# Mutations in a minibinder against an HxlR family regulator

The target was an HxlR family transcriptional regulator from Actinomycetes.

Target sequence: MAEVRTARTNVRANVKRVPGPCSHWDDLDADFIREVLDLVGDKWSVLIIGTLADGPTRYSELADAIPGISQRMLTLTLKQLRRMGLVDRTAYAEVPPRVEYSLTELGGSLLSTVLALAAWSADHHGEIRRHQAAFDTDG

Starting binder sequence: SASLEEFREKADFLLALIRNKEDDDDIFDAFEALVQHIRRHDSPEIRKKVSELLAELEKFPEVKEKFPRQYGAVAAYRN

Here is the predicted structure of the unmutated complex.
Amino acid sequence: MAEVRTARTNVRANVKRVPGPCSHWDDLDADFIREVLDLVGDKWSVLIIGTLADGPTRYSELADAIPGISQRMLTLTLKQLRRMGLVDRTAYAEVPPRVEYSLTELGGSLLSTVLALAAWSADHHGEIRRHQAAFDTDG
Amino acid sequence: SASLEEFREKADFLLALIRNKEDDDDIFDAFEALVQHIRRHDSPEIRKKVSELLAELEKFPEVKEKFPRQYGAVAAYRN
């Protein structure tokens, strides 16, 4: 009987790990983690989450509160946020019917991360502007 | 005008969702946004476009059944 175990043992050394903070993710769904990071890096997602921080909000009120967002982009982004469990859509049986969007508990937990990034940006924008100017001048 | 261009964009988006048989939640939201736009910008020009939109919507009889209030609100502005 041919011994096949030696070849299998030698192949195991193909692990591709990202050193440092990402090492915890080598057995995780890297595509899923990338989807969350892409969502958080998306301007419209961040603005919608931030707007919903003030409470349940109707679709048209979200559109009004986010200058420049198209209906297409608002609809697509809300659908993604709902798909990720970050936002709920609630239909109230009223006359006329009322529909509101709100953060879930999970969406609320992401809000603190988003707000921390915004606060960091506000705190450091002057320093960053000085570096940008120096780089552009030094060319 | 800007209000006519916004009407066109909202109407086209609504029709695309309906033609593609997209999620009813998305159709509802697009419909509501269109109704609000019509209410805010009512004019003879908008009413002419409403009449054109209703002719397109009648090609999809399920729309009136699924969204009777939104359909009725738009139809109230028929020229």
């Amino acid at each position: 009987m041919a011994e096949v175990r030696t070849a299998r043992t030698n192949v195991r050394a193909n692990v591709k790990r990202v050193p440092g903070p990402c090492s915890h993710w080598d057995d995780l769904d890297a595509d899923f983690i990338r989807e969350v990071l892409d969502l958080v890096g998306d301007k419209w997602s961040v603005l919608i989450i931030g707007t919903l921080a003030d409470g349940p909000t109707r679709y048209s009120e979200l559109a009004d509160a986010i200058p420049g967002i198209s209906q297409r982009m608002l609809t697509l982004t809300l659908k993604q946020l709902r798909r990720m469990g970050l936002v709920d859509r609630t239909a109230y049986a009223e006359v006329p019917p009322r529909v509101e969007y709100s953060l879930t508990e999970l969406g609320g937990s992401l809000l603190s991360t988003v707000l921390a990034l915004a606060a960091w940006s506000a705190d450091h924008h002057g320093e960053i502007r000085r570096h940008q100017a120096a780089f552009d001048t030094d060319g | 005008s800007a209000s006519l261009e916004e009407f066109r964009e909202k109407a086209d988006f609504l029709l695309a969702l309906i033609r593609n048989k997209e999620d009813d939640d998305d159709i509802f939201d697009a419909f509501e946004a269109l109704v609000q736009h019509i209410r805010r910008h009512d004019s003879p020009e908008i009413r002419k476009k409403v009449s054109e939109l209703l002719a397109e919507l009648e090609k999809f009889p399920e729309v009136k059944e699924k969204f009777p209030r939104q359909y009725g609100a738009v139809a109230a502005y028929r020229n």

All structures and changes in binding were computed predictions, not measurements.

## 1. Mutant D23F

The predicted verdict on D23F was an impaired binder relative to the starting design, which remained the incumbent. In a binder loop, D23 had formed a salt bridge with target K79. Phenylalanine found no lasting partner, suggesting that this site rewarded charge over hydrophobic bulk.

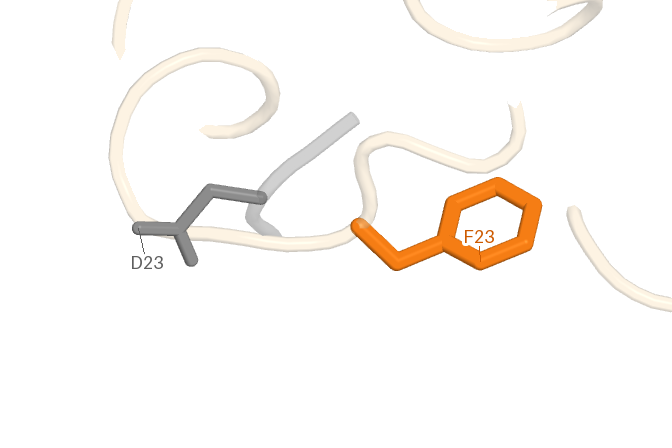
D23F, with the old binder overlaid on the new pose, old side chain gray and new orange; target residues, otherwise blue, are too distant to appear. The close-ups each come from a single predicted structure, whose polar contacts are dashed; the text counts only contacts that most of the models share.

## 2. Mutant D23Y

If D23Y were made, binding would probably be compromised. Tyrosine also gave up the salt bridge to target K79 and settled against nothing else, so its hydroxyl was apparently no substitute for a carboxylate.

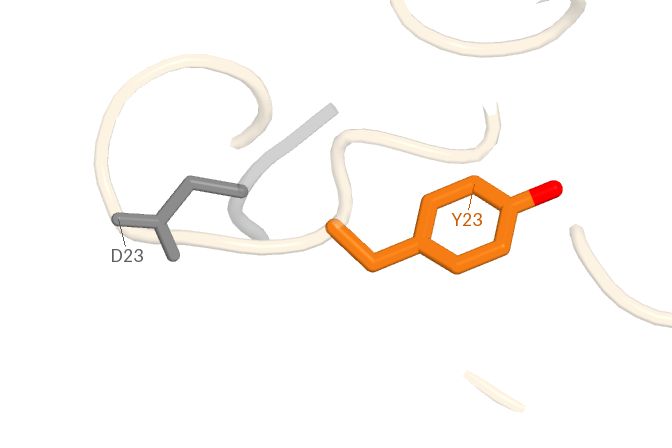
D23Y, with the old binder overlaid on the new pose and no target residue near enough to draw.

## 3. Mutant F13Q

F13Q pushed predicted binding sharply downward. From binder helix 1, F13 had rested against target Q71, R72 and T75. The mutant could not be docked reliably, perhaps because flexible, polar glutamine lacked the ring's broad packing surface.

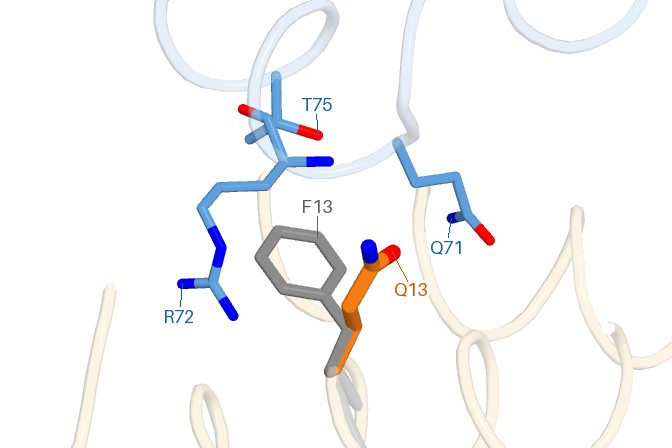
F13Q overlaid on the earlier pose, with target Q71, R72 and T75.

## 4. Mutant F13Q/D29F

For F13Q with D29F, the computed verdict was a severely impaired binder. D29, in binder helix 2, had lain against target Y59 and Y101, hydrogen-bonded to Y101 and paired with R89. No dependable complex emerged, but F13Q alone had done the same, leaving the effect of D29F unresolved.

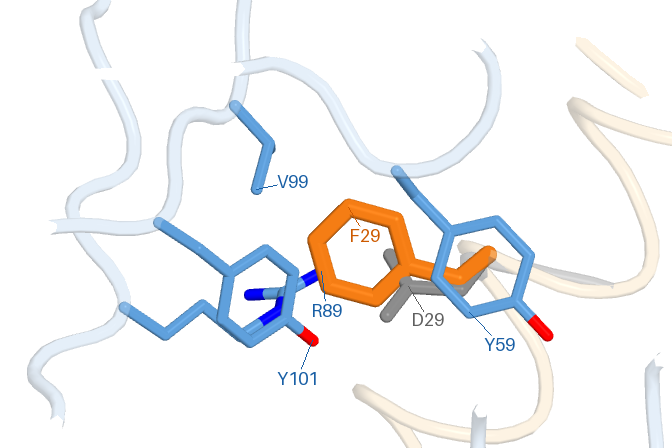
D29F overlaid on the earlier pose, with target Y59, R89, V99 and Y101.

## 5. Mutant F13D

With F13D, binding would probably be greatly compromised. A short, charged side chain replaced the ring that had covered target Q71, R72 and T75, and the binder's placement became uncertain. Any attraction to R72 apparently failed to repay the lost packing.

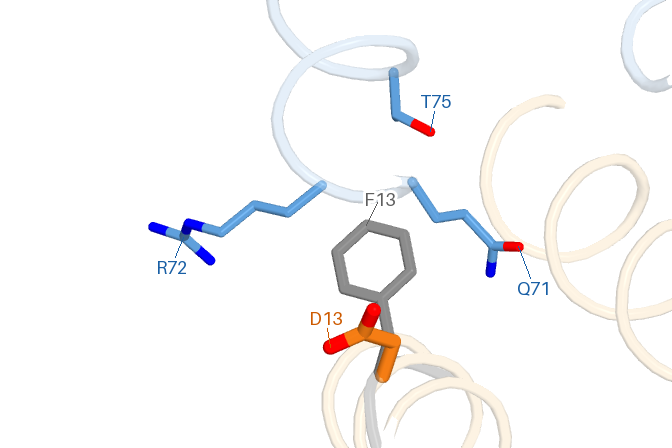
F13D with target Q71, R72 and T75.

## 6. Mutant D26L

D26L drove modelled binding steeply downward. In binder helix 2, D26 had touched target T75 and formed a salt bridge with K79. Leucine could offer packing but no charge, which may explain why no credible binding arrangement was found.

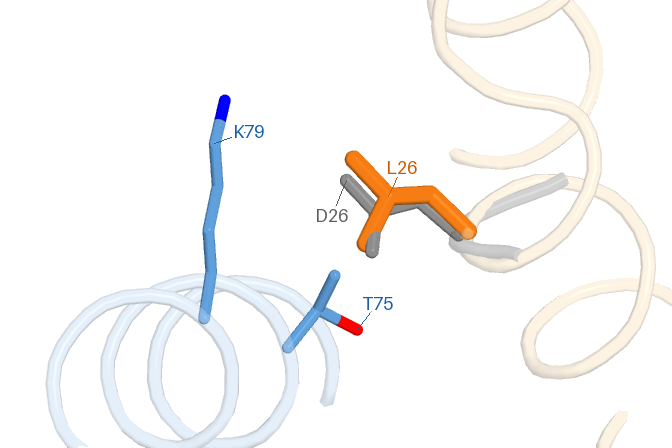
D26L with target T75 and K79.

## 7. Mutant A33N

The predicted verdict on A33N was an improved binder, and it became the incumbent. Like alanine, asparagine at this helix 2 position sat against target Y59, but its amide also hydrogen-bonded to target Q71, a plausible source of the gain. Nearby, binder E32 acquired a salt bridge to target R58, while binder Q36 lost its hydrogen bond to target S60.

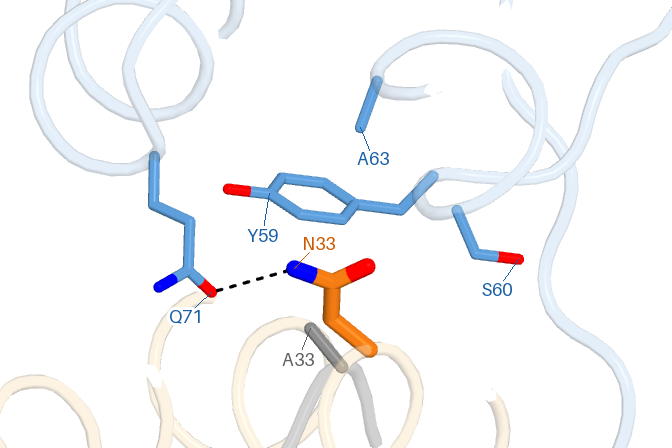
A33N with target Y59, S60, A63 and Q71.

## 8. Mutant D29V

If D29V were added, binding would probably be severely compromised. Valine could reproduce neither the aspartate's salt bridge to target R89 nor its hydrogen bond to target Y101, and the mutant had no trustworthy docked position. Despite its aromatic surroundings, the site appeared to need polar chemistry.

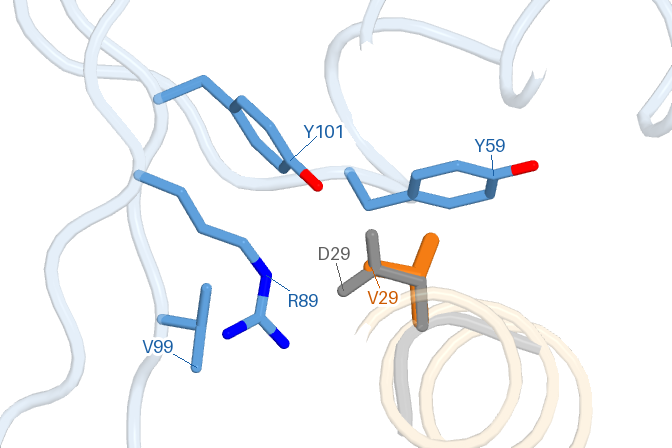
D29V overlaid on the earlier pose, with target Y59, R89, V99 and Y101.

## 9. Mutant V35K

V35K sent expected binding far downward. Neither residue at this helix 2 position consistently touched the target, so direct contacts did not explain the result. Binder K10 and E32 lost contacts with target Q71 and R58, respectively, possibly because lysine disturbed the binder's own packing.

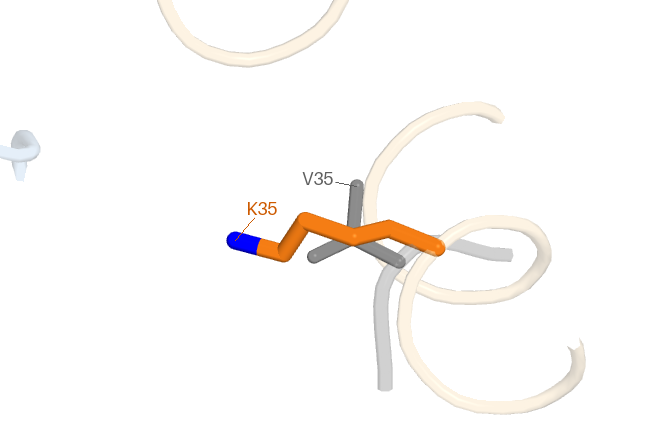
V35K, with no target residue near enough to draw.

## 10. Mutant D29N/Q36M

For D29N with Q36M, the modelled verdict was a greatly impaired binder. Binder N29 still met target Y59 and hydrogen-bonded to Y101, but the salt bridge to target R89 was gone. Methionine leaned on target S60 as glutamine had. The missing charge seemed the likelier cause, although this mutant did not separate the mutations.

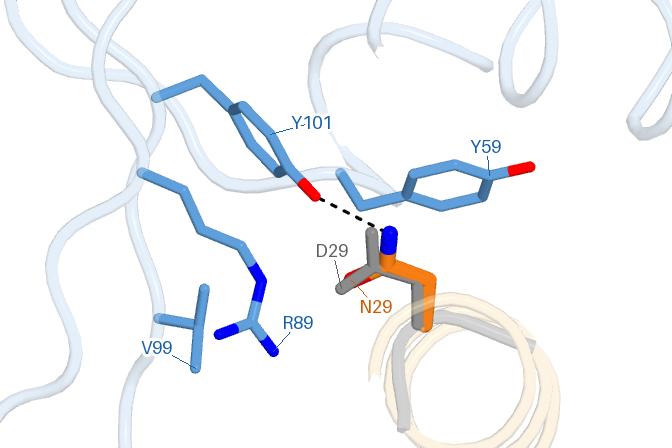
D29N with target Y59, R89, V99 and Y101.

## 11. Mutant D26N

With D26N, binding would probably be badly compromised. Asparagine preserved the aspartate's approximate shape but could not form its salt bridge to target K79, and no reliable complex was obtained. Together with D26L, this pointed to a need for negative charge.

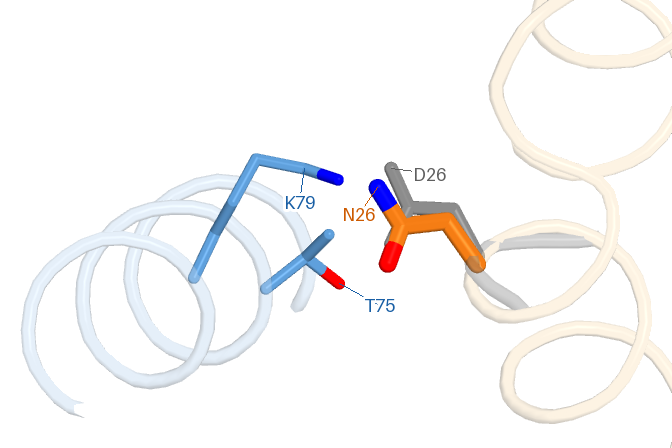
D26N overlaid on the earlier pose, with target T75 and K79.

## 12. Mutant F28E

F28E pushed predicted binding strongly upward and joined A33N in the incumbent. This helix 2 position exchanged a hydrophobic contact with target V99 for a salt bridge to target R89, already the partner of binder D25 and D29. Binder E32 also gained hydrogen bonds to target S60, and binder R69 reached target A93. An acid apparently suited this basic patch much better than a ring.

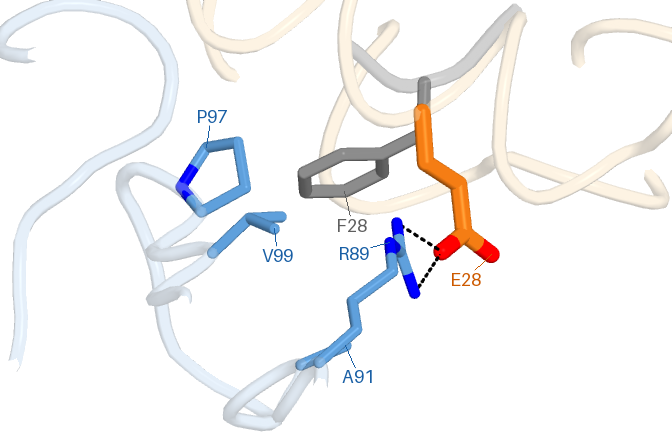
F28E with target R89, A91, P97 and V99.

## 13. Mutant F13D/P68G

The computed verdict on F13D with P68G was an impaired binder. Aspartate kept the ring's contact with target Q71 but not with R72, while position 68, in binder helix 5, had no persistent target partner before or after. The earlier F13D result implicated the lost ring, though glycine's flexibility might have contributed.

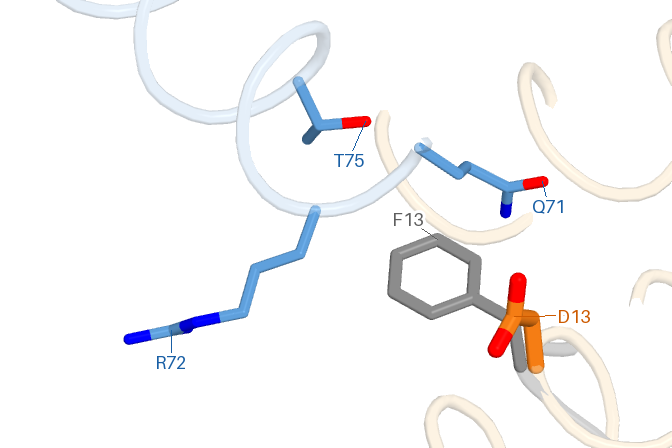
F13D with target Q71, R72 and T75.

## 14. Mutant F13H/R40S

If F13H and R40S were made together, binding would probably be compromised. The smaller, more polar histidine ring touched target Q71 but no longer R72. In binder helix 2, serine removed the salt bridge from R40 to target D64. Either loss, or both, could have been responsible.

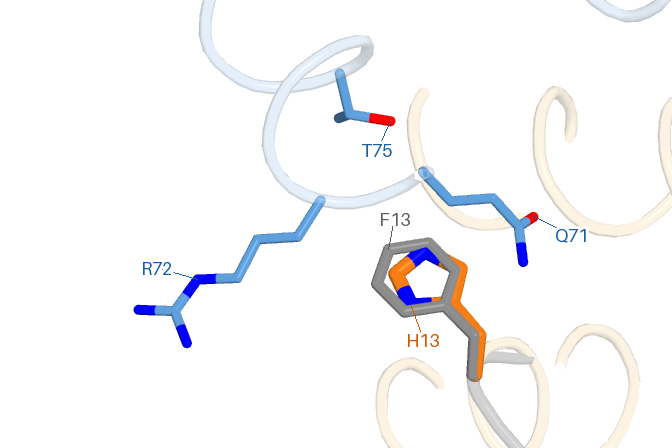
F13H with target Q71, R72 and T75.

## 15. Mutant F13Y

F13Y left predicted binding basically where it was, and the incumbent kept phenylalanine. Tyrosine preserved the packing against target Q71 and R72 and added a hydrogen bond to T75. The large aromatic surface seemed to matter more than that bond, which may merely have replaced one with water.

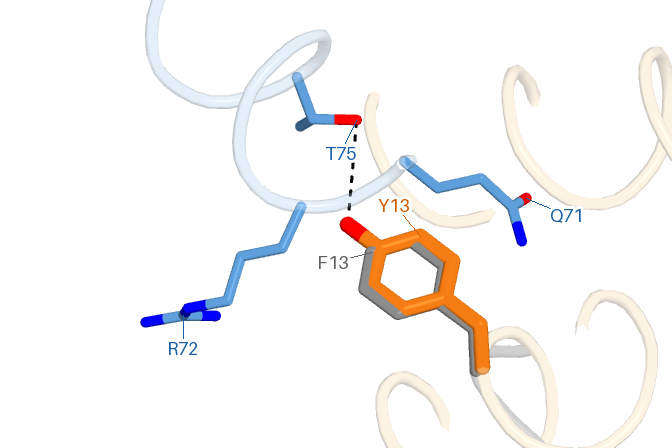
F13Y with target Q71, R72 and T75.

## 16. Mutant E32I/Q36R

For E32I with Q36R, both in binder helix 2, the predicted verdict was a severely impaired binder. Isoleucine lay against target P97 and V99 but forfeited glutamate's salt bridge to target R58 and its hydrogen bonds to the side chain and backbone of S60. Arginine maintained the contact with target S60. The lost polar network was a plausible cause, although added positive charge near target R58 could also have hurt.

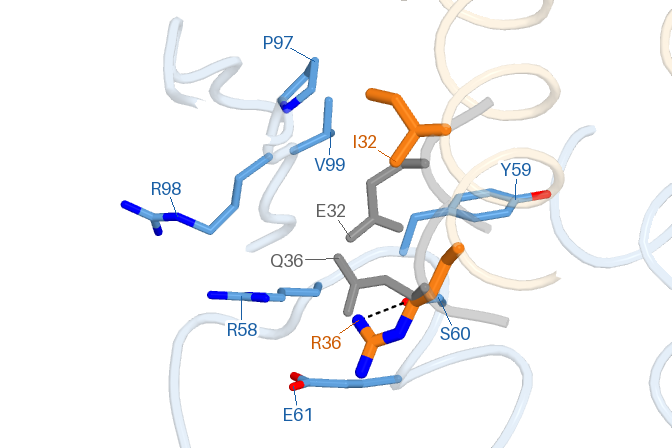
E32I and Q36R with target residues including R58, S60, P97 and V99.

## 17. Mutant E28N

E28N moved computed binding downward. The shorter, neutral asparagine only grazed target R89, where glutamate had formed a salt bridge, and binder R69 lost contact with target A93. This suggested that F28E had helped through charge and reach, beyond simply removing a ring.

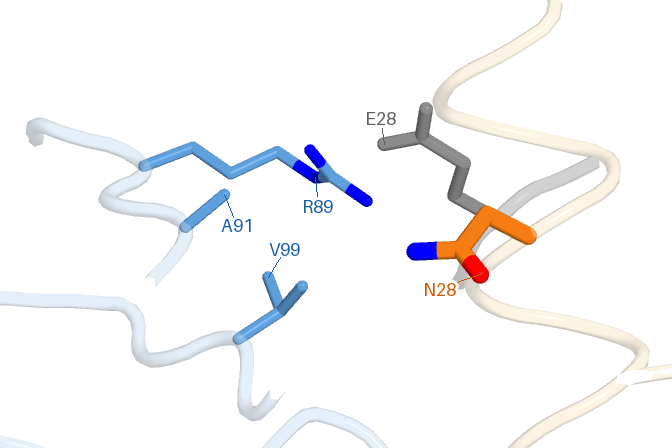
E28N with target R89, A91 and V99.

## 18. Mutant I38V/Q70W

The modelled verdict on I38V with Q70W was an improved binder, and both entered the incumbent. In binder helix 5, Q70 had touched target P97, whereas tryptophan spanned P96 and P97. Neighboring binder R69 traded its contact with target A93 for a hydrogen bond to the backbone of target E94. Position 38, in helix 2, had no stable target contact in either form. Aromatic rings pack well against proline, making Q70W the likelier contributor, but neither mutation was tested alone.

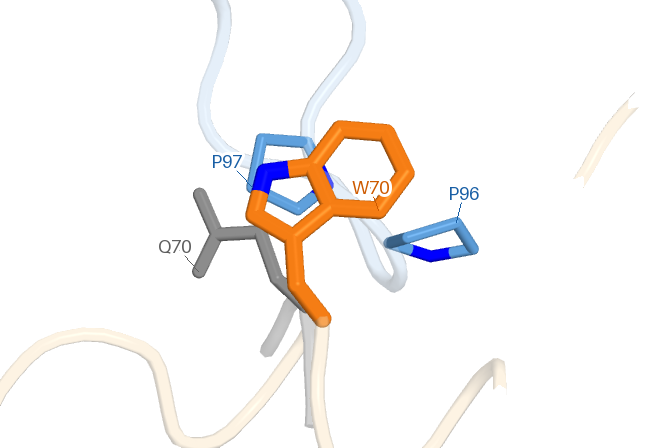
Q70W with target P96 and P97.

## 19. Mutant Q36M

If Q36M were made, binding would probably be essentially untouched, so the incumbent stood. Methionine rested against target S60 much as glutamine had. This tolerance, although seen in a later background, supported D29N as the damaging mutation in D29N/Q36M.

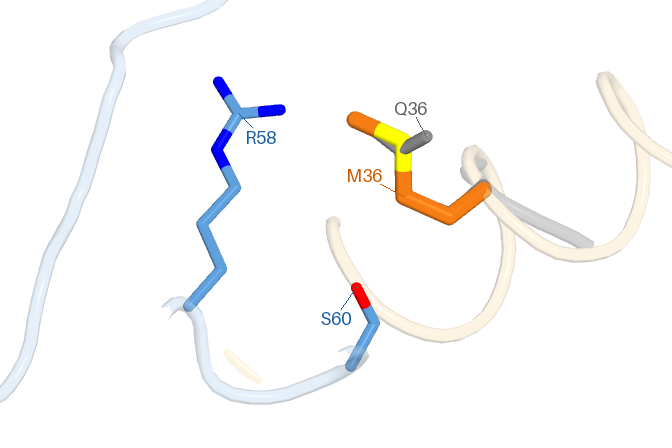
Q36M with target R58 and S60.

## The best design and the target's preferences

The best design carried F28E, A33N, I38V and Q70W, and was predicted to bind far better than the starting design.

Final binder sequence: SASLEEFREKADFLLALIRNKEDDDDIEDAFENLVQHVRRHDSPEIRKKVSELLAELEKFPEVKEKFPRWYGAVAAYRN

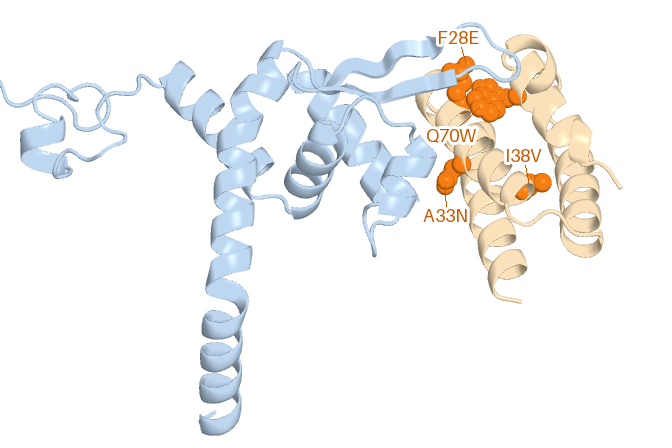
The final complex, with the target pale blue, the binder pale orange and side chains that differ from the start as orange spheres.

The predictions favored an acidic face along binder helix 2 and the preceding loop. Binder D23 and D26 paired with target K79, while binder D25, E28 and D29 converged on target R89. D25, which was never varied, also reached target R82. Further along, the preferred side chains were polar: binder E32 hydrogen-bonded to target S60, N33 to target Q71, and R40 paired with target D64, although E32 and R40 were changed only in double mutants.

Around this face, the predictions favored aromatic packing: phenylalanine or tyrosine at binder position 13 against target Q71 and R72, and tryptophan at 70, introduced alongside V38, against target P96 and P97. Binder position 36 accepted glutamine or methionine. The changes to avoid, on these predictions, were neutralizing the interface acids, even with similar amides, placing a smaller polar residue at position 13, and introducing lysine at position 35.